Researcher: The surface covered on this target, a CVNH domain-containing protein from Apiospora, is an exposed strand and its neighbouring loops. The binder is an 85-residue minibinder.

Target sequence: MKAVQIISALIAVSSAVNWGNNCFDEQLDAATGLLTANCDAGDGQGTLKPASINLNECYGWANQKLAAIPQGNYGDSCTDCSISRLVHRLPIYRKTVWLNCTCGDPPVDASLNTGKATPDPFRSGAHHGTAQANKYTLIAEVTSLKNEFGVLKC

Starting binder: RKFIFRIIAVFEDTGEVEEIYVVVDDEGEATFEVADEEVELKVKPPKTFREAEEAADKFVEEVMKLYKKHGKKLSYIEVEIREEN

Predicted complex (target, then binder):
């Protein structure tokens, strides 16, 4: 597998806004799934607020991958979890924060970009103005981590 | 807290991929190879991801400098900073 192919896909994905650009000193308690960080309060003064979120509320193991799943409880299926920070210098400067685990049976390595919004693959969406939700499954954008005024949410 | 640094560099002309691992010892010494040259750098031993980013910036700059010295142009370079558990 050539890194060039992977890099091109990551570059296209990493152009989205992510919390890793304005939160710092992130730590994951692997046993509990609790993520802590110091995040920009959005006050224009550079104020950093302590923030936390349990990543079990945000991610799960489904279809042999880590995915953004509300209340997904990834910890039920994944072990040896950690976070890593990628700093890209070429072709463009970008930072991303990743969740890395060993998941499933049999165990495989899995990684997920926590700053990327990932649609739920099992849902179809309503576009603006669609009124017939009982006939169609809505495709809701399953949000990944974001910093809202110093508070981590998914 | 200790951090491991994995640098991925891709050459523009060939698409070949180079992987460089850097570990910083307790005294801040980092030794690694780029283009058959040994690199020795001294950094503040990082205790946070922010400090590790500062160290990583120095490692990546040296990698880019050495490849440029050897006539290698890069299309891509990244560093992954992972905390060792």
């Amino acid at each position: 597998m050539k890194a060039v192919q992977i890099i091109s896909a990551l570059i296209a994905v990493s152009s989205a806004v992510n919390w890793g650009n304005n939160c710092f000193d992130e730590q994951l308690d692997a046993a509990t799934g609790l993520l802590t960080a110091n995040c920009d309060a959005g006050d224009g003064q550079g104020t950093l607020k302590p923030a936390s979120i349990n990543l079990n509320e945000c991610y799960g193991w489904a279809n042999q991958k880590l995915a953004a799943i509300p209340q997904g409880n990834y910890g039920d299926s994944c072990t040896d979890c950690s976070i890593s920070r990628l700093v890209h210098r070429l072709p463009i400067y970008r930072k991303t924060v990743w969740l890395n685990c060993t998941c499933g049976d049999p165990p495989v390595d899995a990684s997920l970009n926590t700053g990327k919004a990932t649609p739920d693959p099992f849902r179809s969406g309503a576009h603006h103005g669609t009124a017939q939700a009982n006939k169609y499954t809505l495709i809701a954008e399953v949000t990944s981590l974001k910093n809202e005024f110093g508070v981590l949410k998914c | 807290r200790k951090f491991i640094f994995r640098i991925i560099a891709v050459f523009e002309d060939t698409g070949e991929v180079e992987e460089i691992y850097v570990v910083v010892d307790d005294e801040g010494e980092a030794t690694f190879e780029v283009a058959d040259e040994e690199v020795e750098l001294k950094v503040k031993p990082p205790k946070t991801f922010r400090e590790a980013e500062e160290a990583a910036d120095k490692f990546v700059e040296e990698v880019m400098k050495l490849y440029k010295k050897h006539g290698k142009k890069l299309s891509y370079i990244e560093v992954e900073i992972r905390e060792e558990n």

How do they meet?

Modeller: All structures and binding outcomes here are computed, not measured. The binder's fifth strand pairs backbone to backbone with the target strand from Arg85 to Leu90. Its first helix lies against the target's Arg85, Arg89 and Lys95, and reaches the loop holding Phe24, Asp25 and Glu26.

Researcher: Each mutant is compared with the running best, initially the starting binder. What about changing glutamate 53 to histidine, tyrosine 76 to asparagine and glutamate 80 to serine?

Modeller: That is predicted to be strongly deleterious. Binder Glu53 forms salt bridges with target Arg85 and Lys95, while Tyr76 and Glu80 hydrogen-bond to target His88 and Ser84. The mutant has no reliable docking position, and the blame cannot be divided.

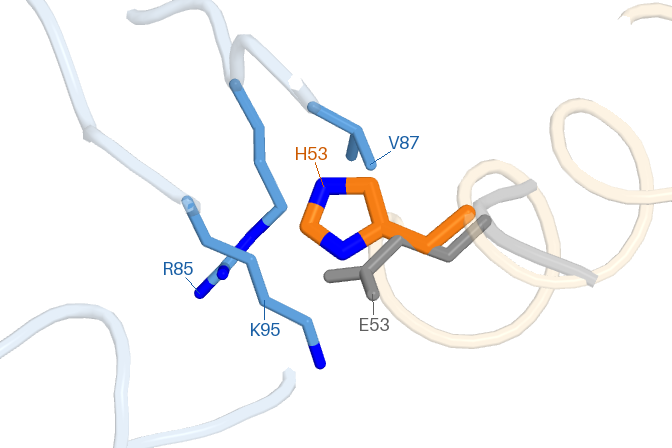
Glutamate 53 to histidine, overlaid on the earlier pose, with the old side chain gray, the new orange, and target Arg85, Val87 and Lys95 blue. Dashes in these pictures mark polar contacts in a single prediction; some don't hold up in repeat predictions, and the text doesn't count them.

Researcher: And glutamate 80 to isoleucine alone?

Modeller: The change is predicted to be deleterious. Isoleucine keeps contact with target Leu86 but loses Ser84, and binder Met64 leaves target Leu90. A branched, nonpolar side chain probably suits this partly polar spot poorly.

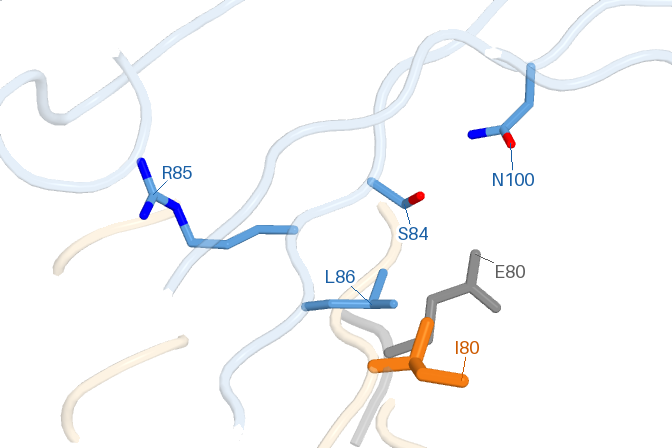
Glutamate 80 to isoleucine, with target Ser84, Arg85 and Leu86.

Researcher: Isoleucine 8 to leucine, glutamate 53 to aspartate and glutamate 78 to glutamine?

Modeller: Though conservative, these are predicted to be strongly deleterious together, leaving no dependable pose. Binder Ile8 has no lasting target contact, and Glu78 hydrogen-bonds to target His88. Aspartate may be too short to bridge target Arg85 and Lys95, but that change is not isolated.

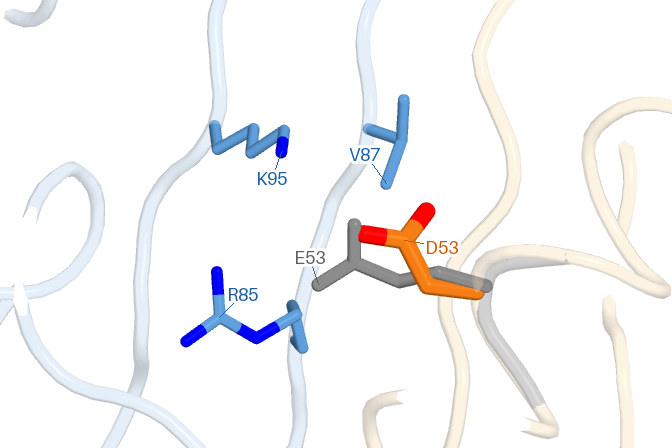
Glutamate 53 to aspartate, overlaid on the earlier pose, with target Arg85, Val87 and Lys95.

Researcher: What about isoleucine 8 to lysine with glutamate 80 to glutamine?

Modeller: The pair is predicted to be neutral and is not kept. Binder position 8 still has no steady partner. Gln80 only brushes target Ser84, Arg85 and Leu86, so the hydrogen bond to Ser84 seems dispensable when the side chain stays long and polar.

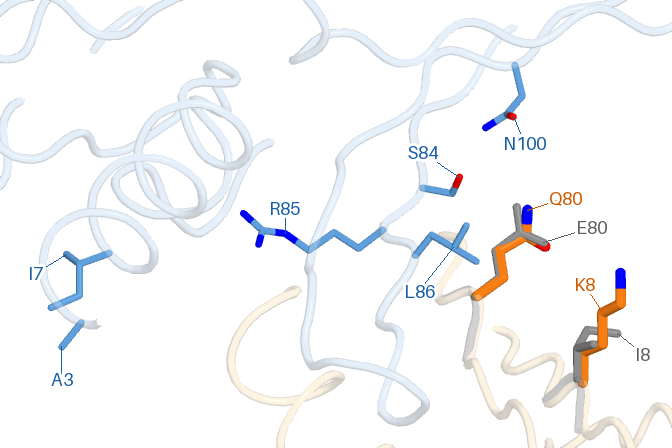
Glutamate 80 to glutamine and isoleucine 8 to lysine, with target Ala3, Ile7, Ser84 and Leu86.

Researcher: Phenylalanine 49 to methionine?

Modeller: This is predicted to be beneficial and becomes the running best. Phenylalanine lies against target Glu26, Ile83, Ser84 and Arg85; methionine keeps Glu26 and Arg85. Meanwhile, binder Arg50 gains a backbone hydrogen bond with target Asp25. A slimmer, flexible side chain may let the helix settle better against that loop.

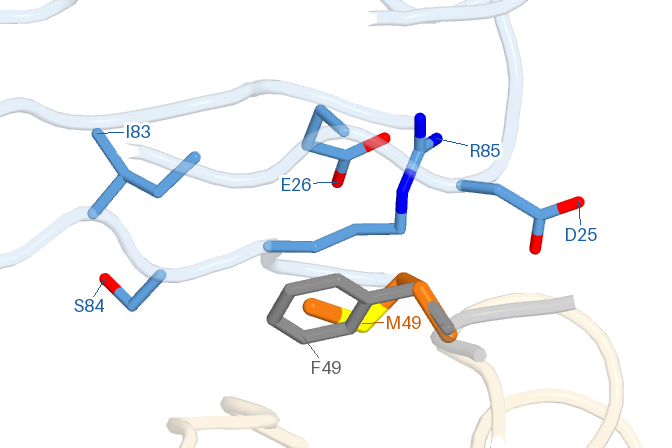
Phenylalanine 49 to methionine, with target Asp25, Glu26, Ile83, Ser84 and Arg85.

Researcher: From there, methionine 49 to tyrosine and tyrosine 76 to phenylalanine?

Modeller: The mutant is predicted to be strongly deleterious. Binder Tyr49 adds a hydrogen bond to the backbone of target Ile83, but Arg50 loses its new bond with target Asp25. Phe76 touches target His88 without a hydroxyl to bond to it. The ring at 49 may unsettle the helix, though either change could be responsible.

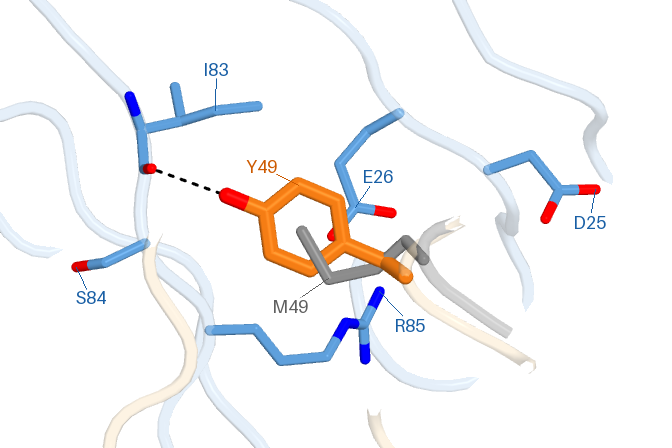
Methionine 49 to tyrosine, with target Asp25, Glu26, Ile83 and Arg85.

Researcher: Methionine 49 to asparagine, glutamate 61 to tryptophan and isoleucine 77 to methionine?

Modeller: These too are predicted to be strongly deleterious, with no trustworthy placement. Tryptophan cannot replace binder Glu61's salt bridge with target Arg89. The other changes alter Met49, which rests on target Glu26 and Arg85, and Ile77, which pairs with target Arg89 and Leu90. Any could matter.

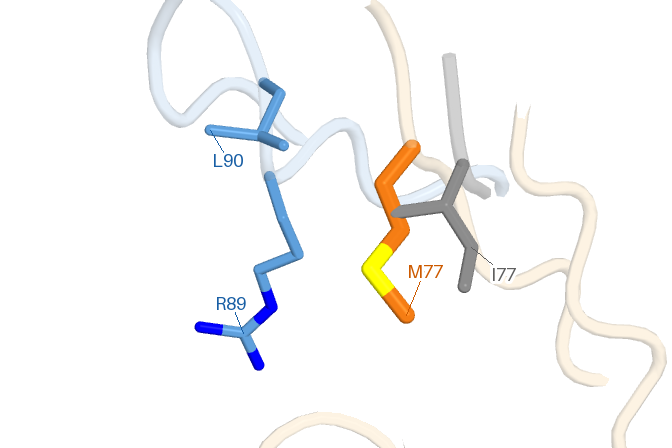
Isoleucine 77 to methionine, with target Arg89 and Leu90.

Researcher: How about glutamate 53 to isoleucine, glutamate 78 to arginine and glutamate 80 to tyrosine?

Modeller: The combination is predicted to be strongly deleterious, and its docking is uncertain. It strips three acids from the binder, including the partner of target Arg85 and Lys95, and puts arginine where Glu78 meets target Leu86 and His88. Poorer charge matching with this basic surface is a plausible cause.

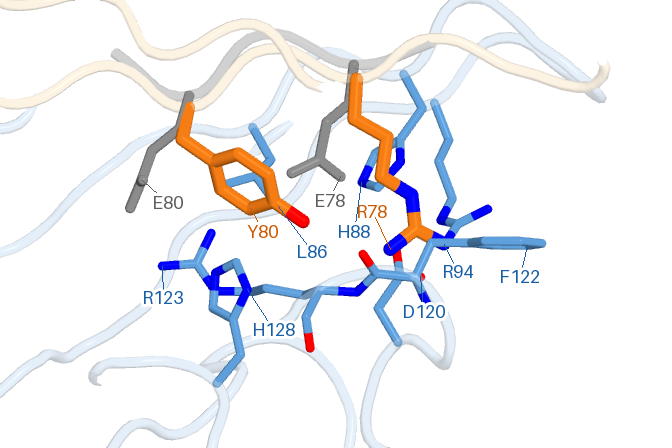
Glutamate 80 to tyrosine and glutamate 78 to arginine, overlaid on the earlier pose, with target Leu86, His88 and Arg94.

Researcher: Arginine 6 to tryptophan with glutamate 80 to aspartate?

Modeller: Together they are predicted to be deleterious. Binder Arg6 has no steady partner, and tryptophan merely grazes target His127 and His128. Asp80 keeps the hydrogen bond to target Ser84 but loses packing against Ser84 and Leu86. Length may matter at 80, although tryptophan could also contribute.

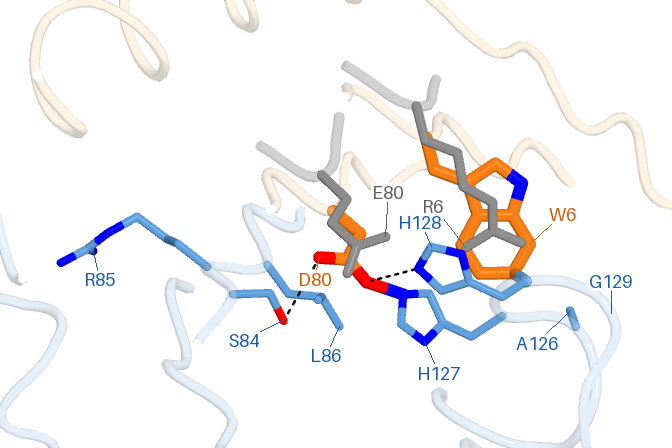
Glutamate 80 to aspartate and arginine 6 to tryptophan, with target Ser84, Leu86, His127 and His128.

Researcher: Glutamate 53 to alanine and glutamate 78 to isoleucine?

Modeller: This pairing is predicted to be strongly deleterious. Binder Ala53 loses the salt bridges to target Arg85 and Lys95. Ile78 still sits against target Leu86 and His88, though binder Tyr76 stops bonding to His88. The missing salt bridges are the likelier cause.

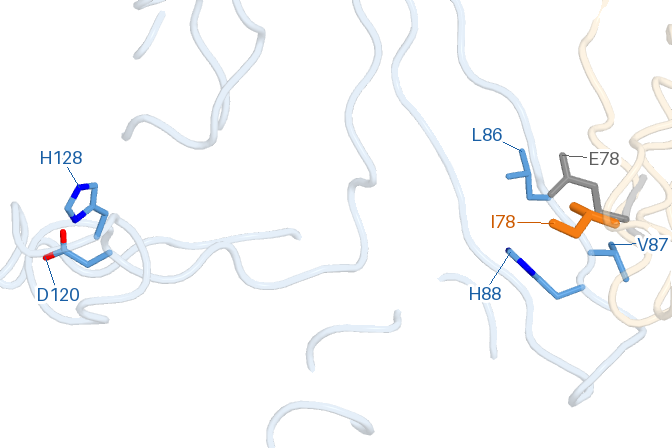
Glutamate 78 to isoleucine, with target Leu86, Val87 and His88.

Researcher: What about methionine 49 to phenylalanine with glutamate 83 to proline?

Modeller: That is predicted to be deleterious. The restored ring regains contact with target Ile83, while binder position 83 hardly meets the target with either side chain. Methionine's earlier advantage suggests the ring is responsible, despite touching more of the target.

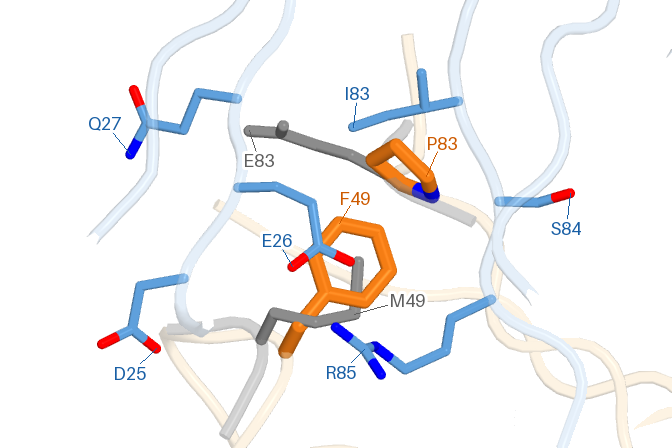
Methionine 49 to phenylalanine and glutamate 83 to proline, with target Glu26, Gln27, Ile83 and Arg85.

Researcher: Isoleucine 8 to valine, aspartate 57 to asparagine and tyrosine 76 to glutamine?

Modeller: The trio is predicted to be beneficial, and all three join the running best. Binder Val8 has no steady contact, Asn57 gives up a salt bridge with target Arg89, and Gln76 loses the bond to target His88, only skimming Leu90 and Pro91. Binder Glu53 shifts its packing from target Arg85 to Val87 and Lys95. These contacts do not explain the gain, and no single change can be credited.

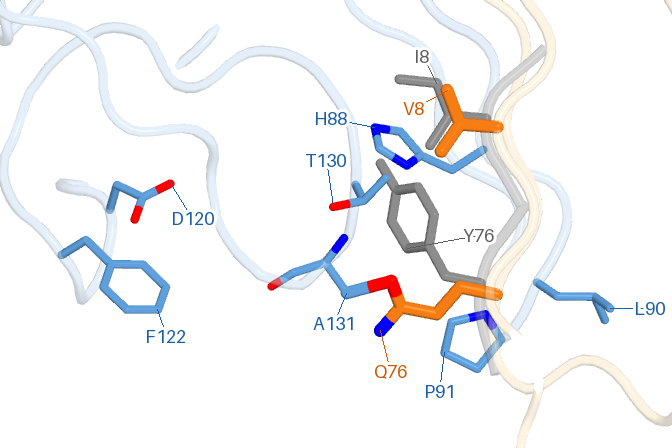
Tyrosine 76 to glutamine and isoleucine 8 to valine, with target His88, Leu90 and Pro91.

Researcher: And glutamate 83 to proline by itself?

Modeller: It is predicted to be neutral and is not retained. Either residue just brushes target Ile83, although binder Arg82 gains a hydrogen bond to target Ser82. This supports blaming phenylalanine in the earlier pair.

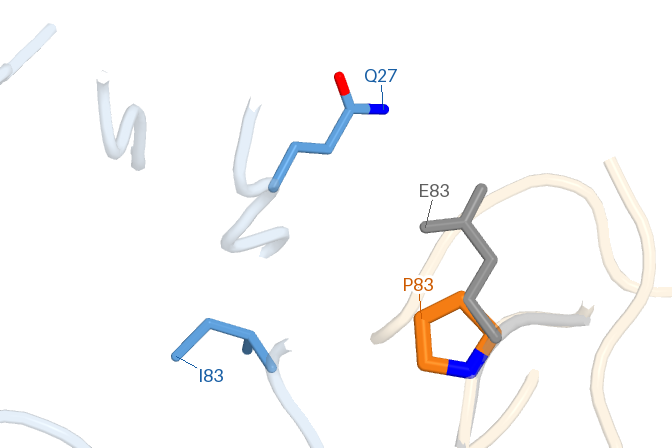
Glutamate 83 to proline, with target Gln27 and Ile83.

Researcher: Valine 10 to threonine and valine 60 to lysine?

Modeller: These are predicted to be strongly deleterious, yielding no convincing pose. Binder Val60 rests against target Arg89, so lysine could bring like charges together. Val10 has no steady target contact, but a polar replacement might disturb the binder's own sheet.

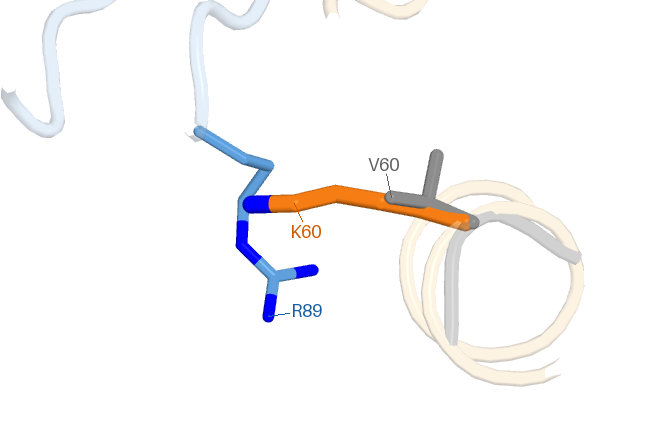
Valine 60 to lysine, overlaid on the earlier pose, with target Arg89.

Researcher: Arginine 50 to alanine with isoleucine 77 to phenylalanine?

Modeller: Again the mutant is predicted to be strongly deleterious, and it cannot be placed reliably. Alanine removes the binder side chain that lies on target Phe24, while a ring at 77 may crowd the strand pairing at target Arg89 and Leu90. Their effects cannot be separated.

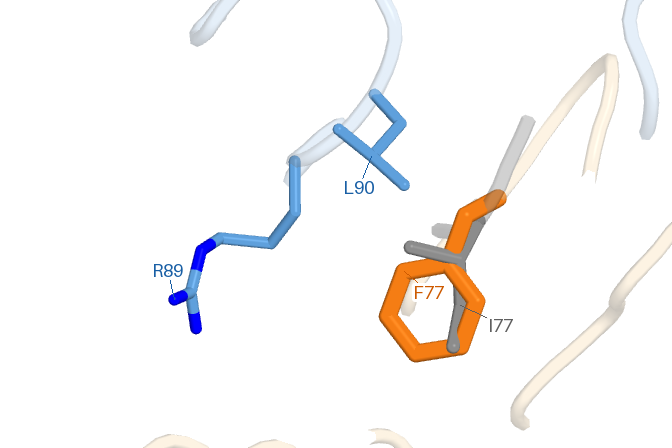
Isoleucine 77 to phenylalanine, overlaid on the earlier pose, with target Arg89 and Leu90.

Researcher: Glutamate 78 to alanine and glutamate 80 to lysine?

Modeller: The two are predicted to be deleterious. Binder Ala78 still touches target His88 but loses the hydrogen bond to it and contact with Leu86. Lys80 touches target Ser84 without bonding and also leaves Leu86. Its positive charge may be unwelcome along this basic strand.

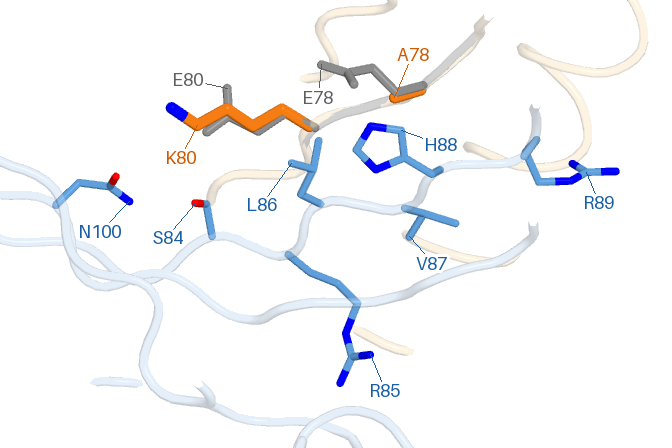
Glutamate 80 to lysine and glutamate 78 to alanine, with target Ser84, Leu86 and His88.

Researcher: What does glutamate 78 to alanine do alone?

Modeller: It is predicted to be neutral, so the running best stands. The same contacts with target Leu86 and His88 disappear, apparently at little cost. That points to binder Lys80 as the problem in the preceding pair.

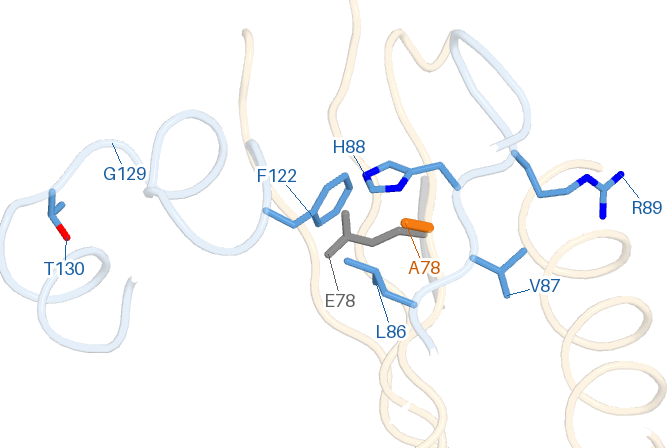
Glutamate 78 to alanine, with target Leu86, Val87 and His88.

Researcher: And glutamate 61 to aspartate together with glutamate 78 to alanine?

Modeller: This mutant is predicted to be beneficial, and both changes enter the running best. Binder Asp61 keeps the salt bridge with target Arg89, and Ala78 stays against target His88. Since alanine alone is neutral, the gain probably comes from aspartate, at least in this combination. A shorter acid may hold the bridge with less freedom to move.

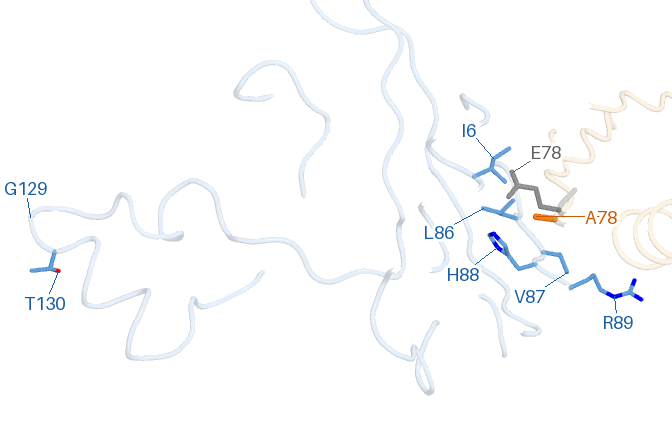
Glutamate 78 to alanine, with target Leu86, His88 and Arg89.

Researcher: Methionine 49 to glutamate and alanine 78 to leucine?

Modeller: They are predicted to be strongly deleterious. Binder Glu49 gains a salt bridge with target Arg85 but sits close to the negative Asp25, while Leu78 keeps touching target His88. The pose shifts, and binder Arg1 and Thr48 lose their hydrogen bonds to target Glu26 and Asp25. Repulsion at this acidic loop seems likely, though leucine is not tested alone.

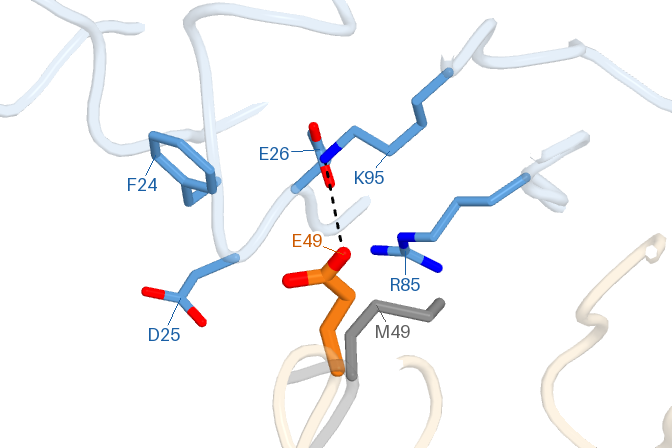
Methionine 49 to glutamate, with the old binder overlaid on the new pose beside target Asp25, Glu26 and Arg85.

Researcher: Which design is best overall?

Modeller: The one carrying Val8, Met49, Asn57, Asp61, Gln76 and Ala78: RKFIFRIVAVFEDTGEVEEIYVVVDDEGEATFEVADEEVELKVKPPKTMREAEEAANKFVDEVMKLYKKHGKKLSQIAVEIREEN

It is predicted to be far better than the start, with a confidently modelled interface. Here binder Asn57 hydrogen-bonds to target Arg89, and binder Arg6, Val8, Val10, Val17 and Glu19 meet the target's N-terminal segment, including Ala3, Ile6 and Ile7.

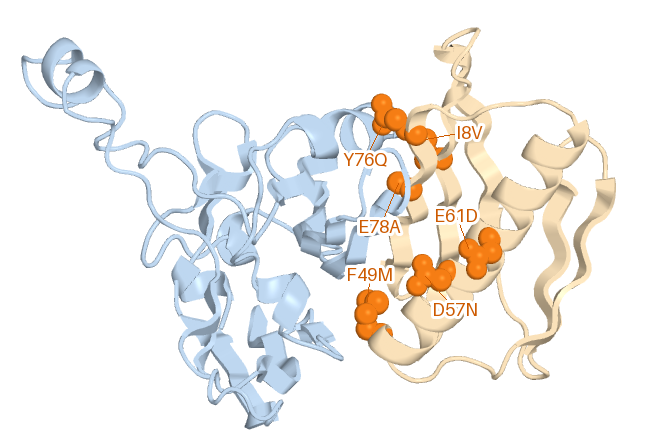
The final complex, target pale blue and binder pale orange, with side chains that differ from the start as orange spheres.

Researcher: So what does this target want from a binder?

Modeller: The predictions favor an edge strand paired with the target through binder Ile77, Val79 and Ile81, beside a helix offering acids to its basic residues. That means glutamate at binder 53 for target Arg85 and Lys95, and aspartate at 61 for target Arg89, with nonpolar Val60 and Met64 against target Arg89 and Leu90. At the target's acidic loop, they favor flexible, uncharged methionine at binder 49, flanked by Thr48 and Arg50. Binder 80 suits a long polar residue, glutamate or glutamine, while 78 can be small and 76 need not be aromatic.

They disfavor rings or negative charge at binder 49, isoleucine or lysine at 80, lysine at 60, and replacing Glu53 or Ile77, although most of these warnings come from mutants with several changes.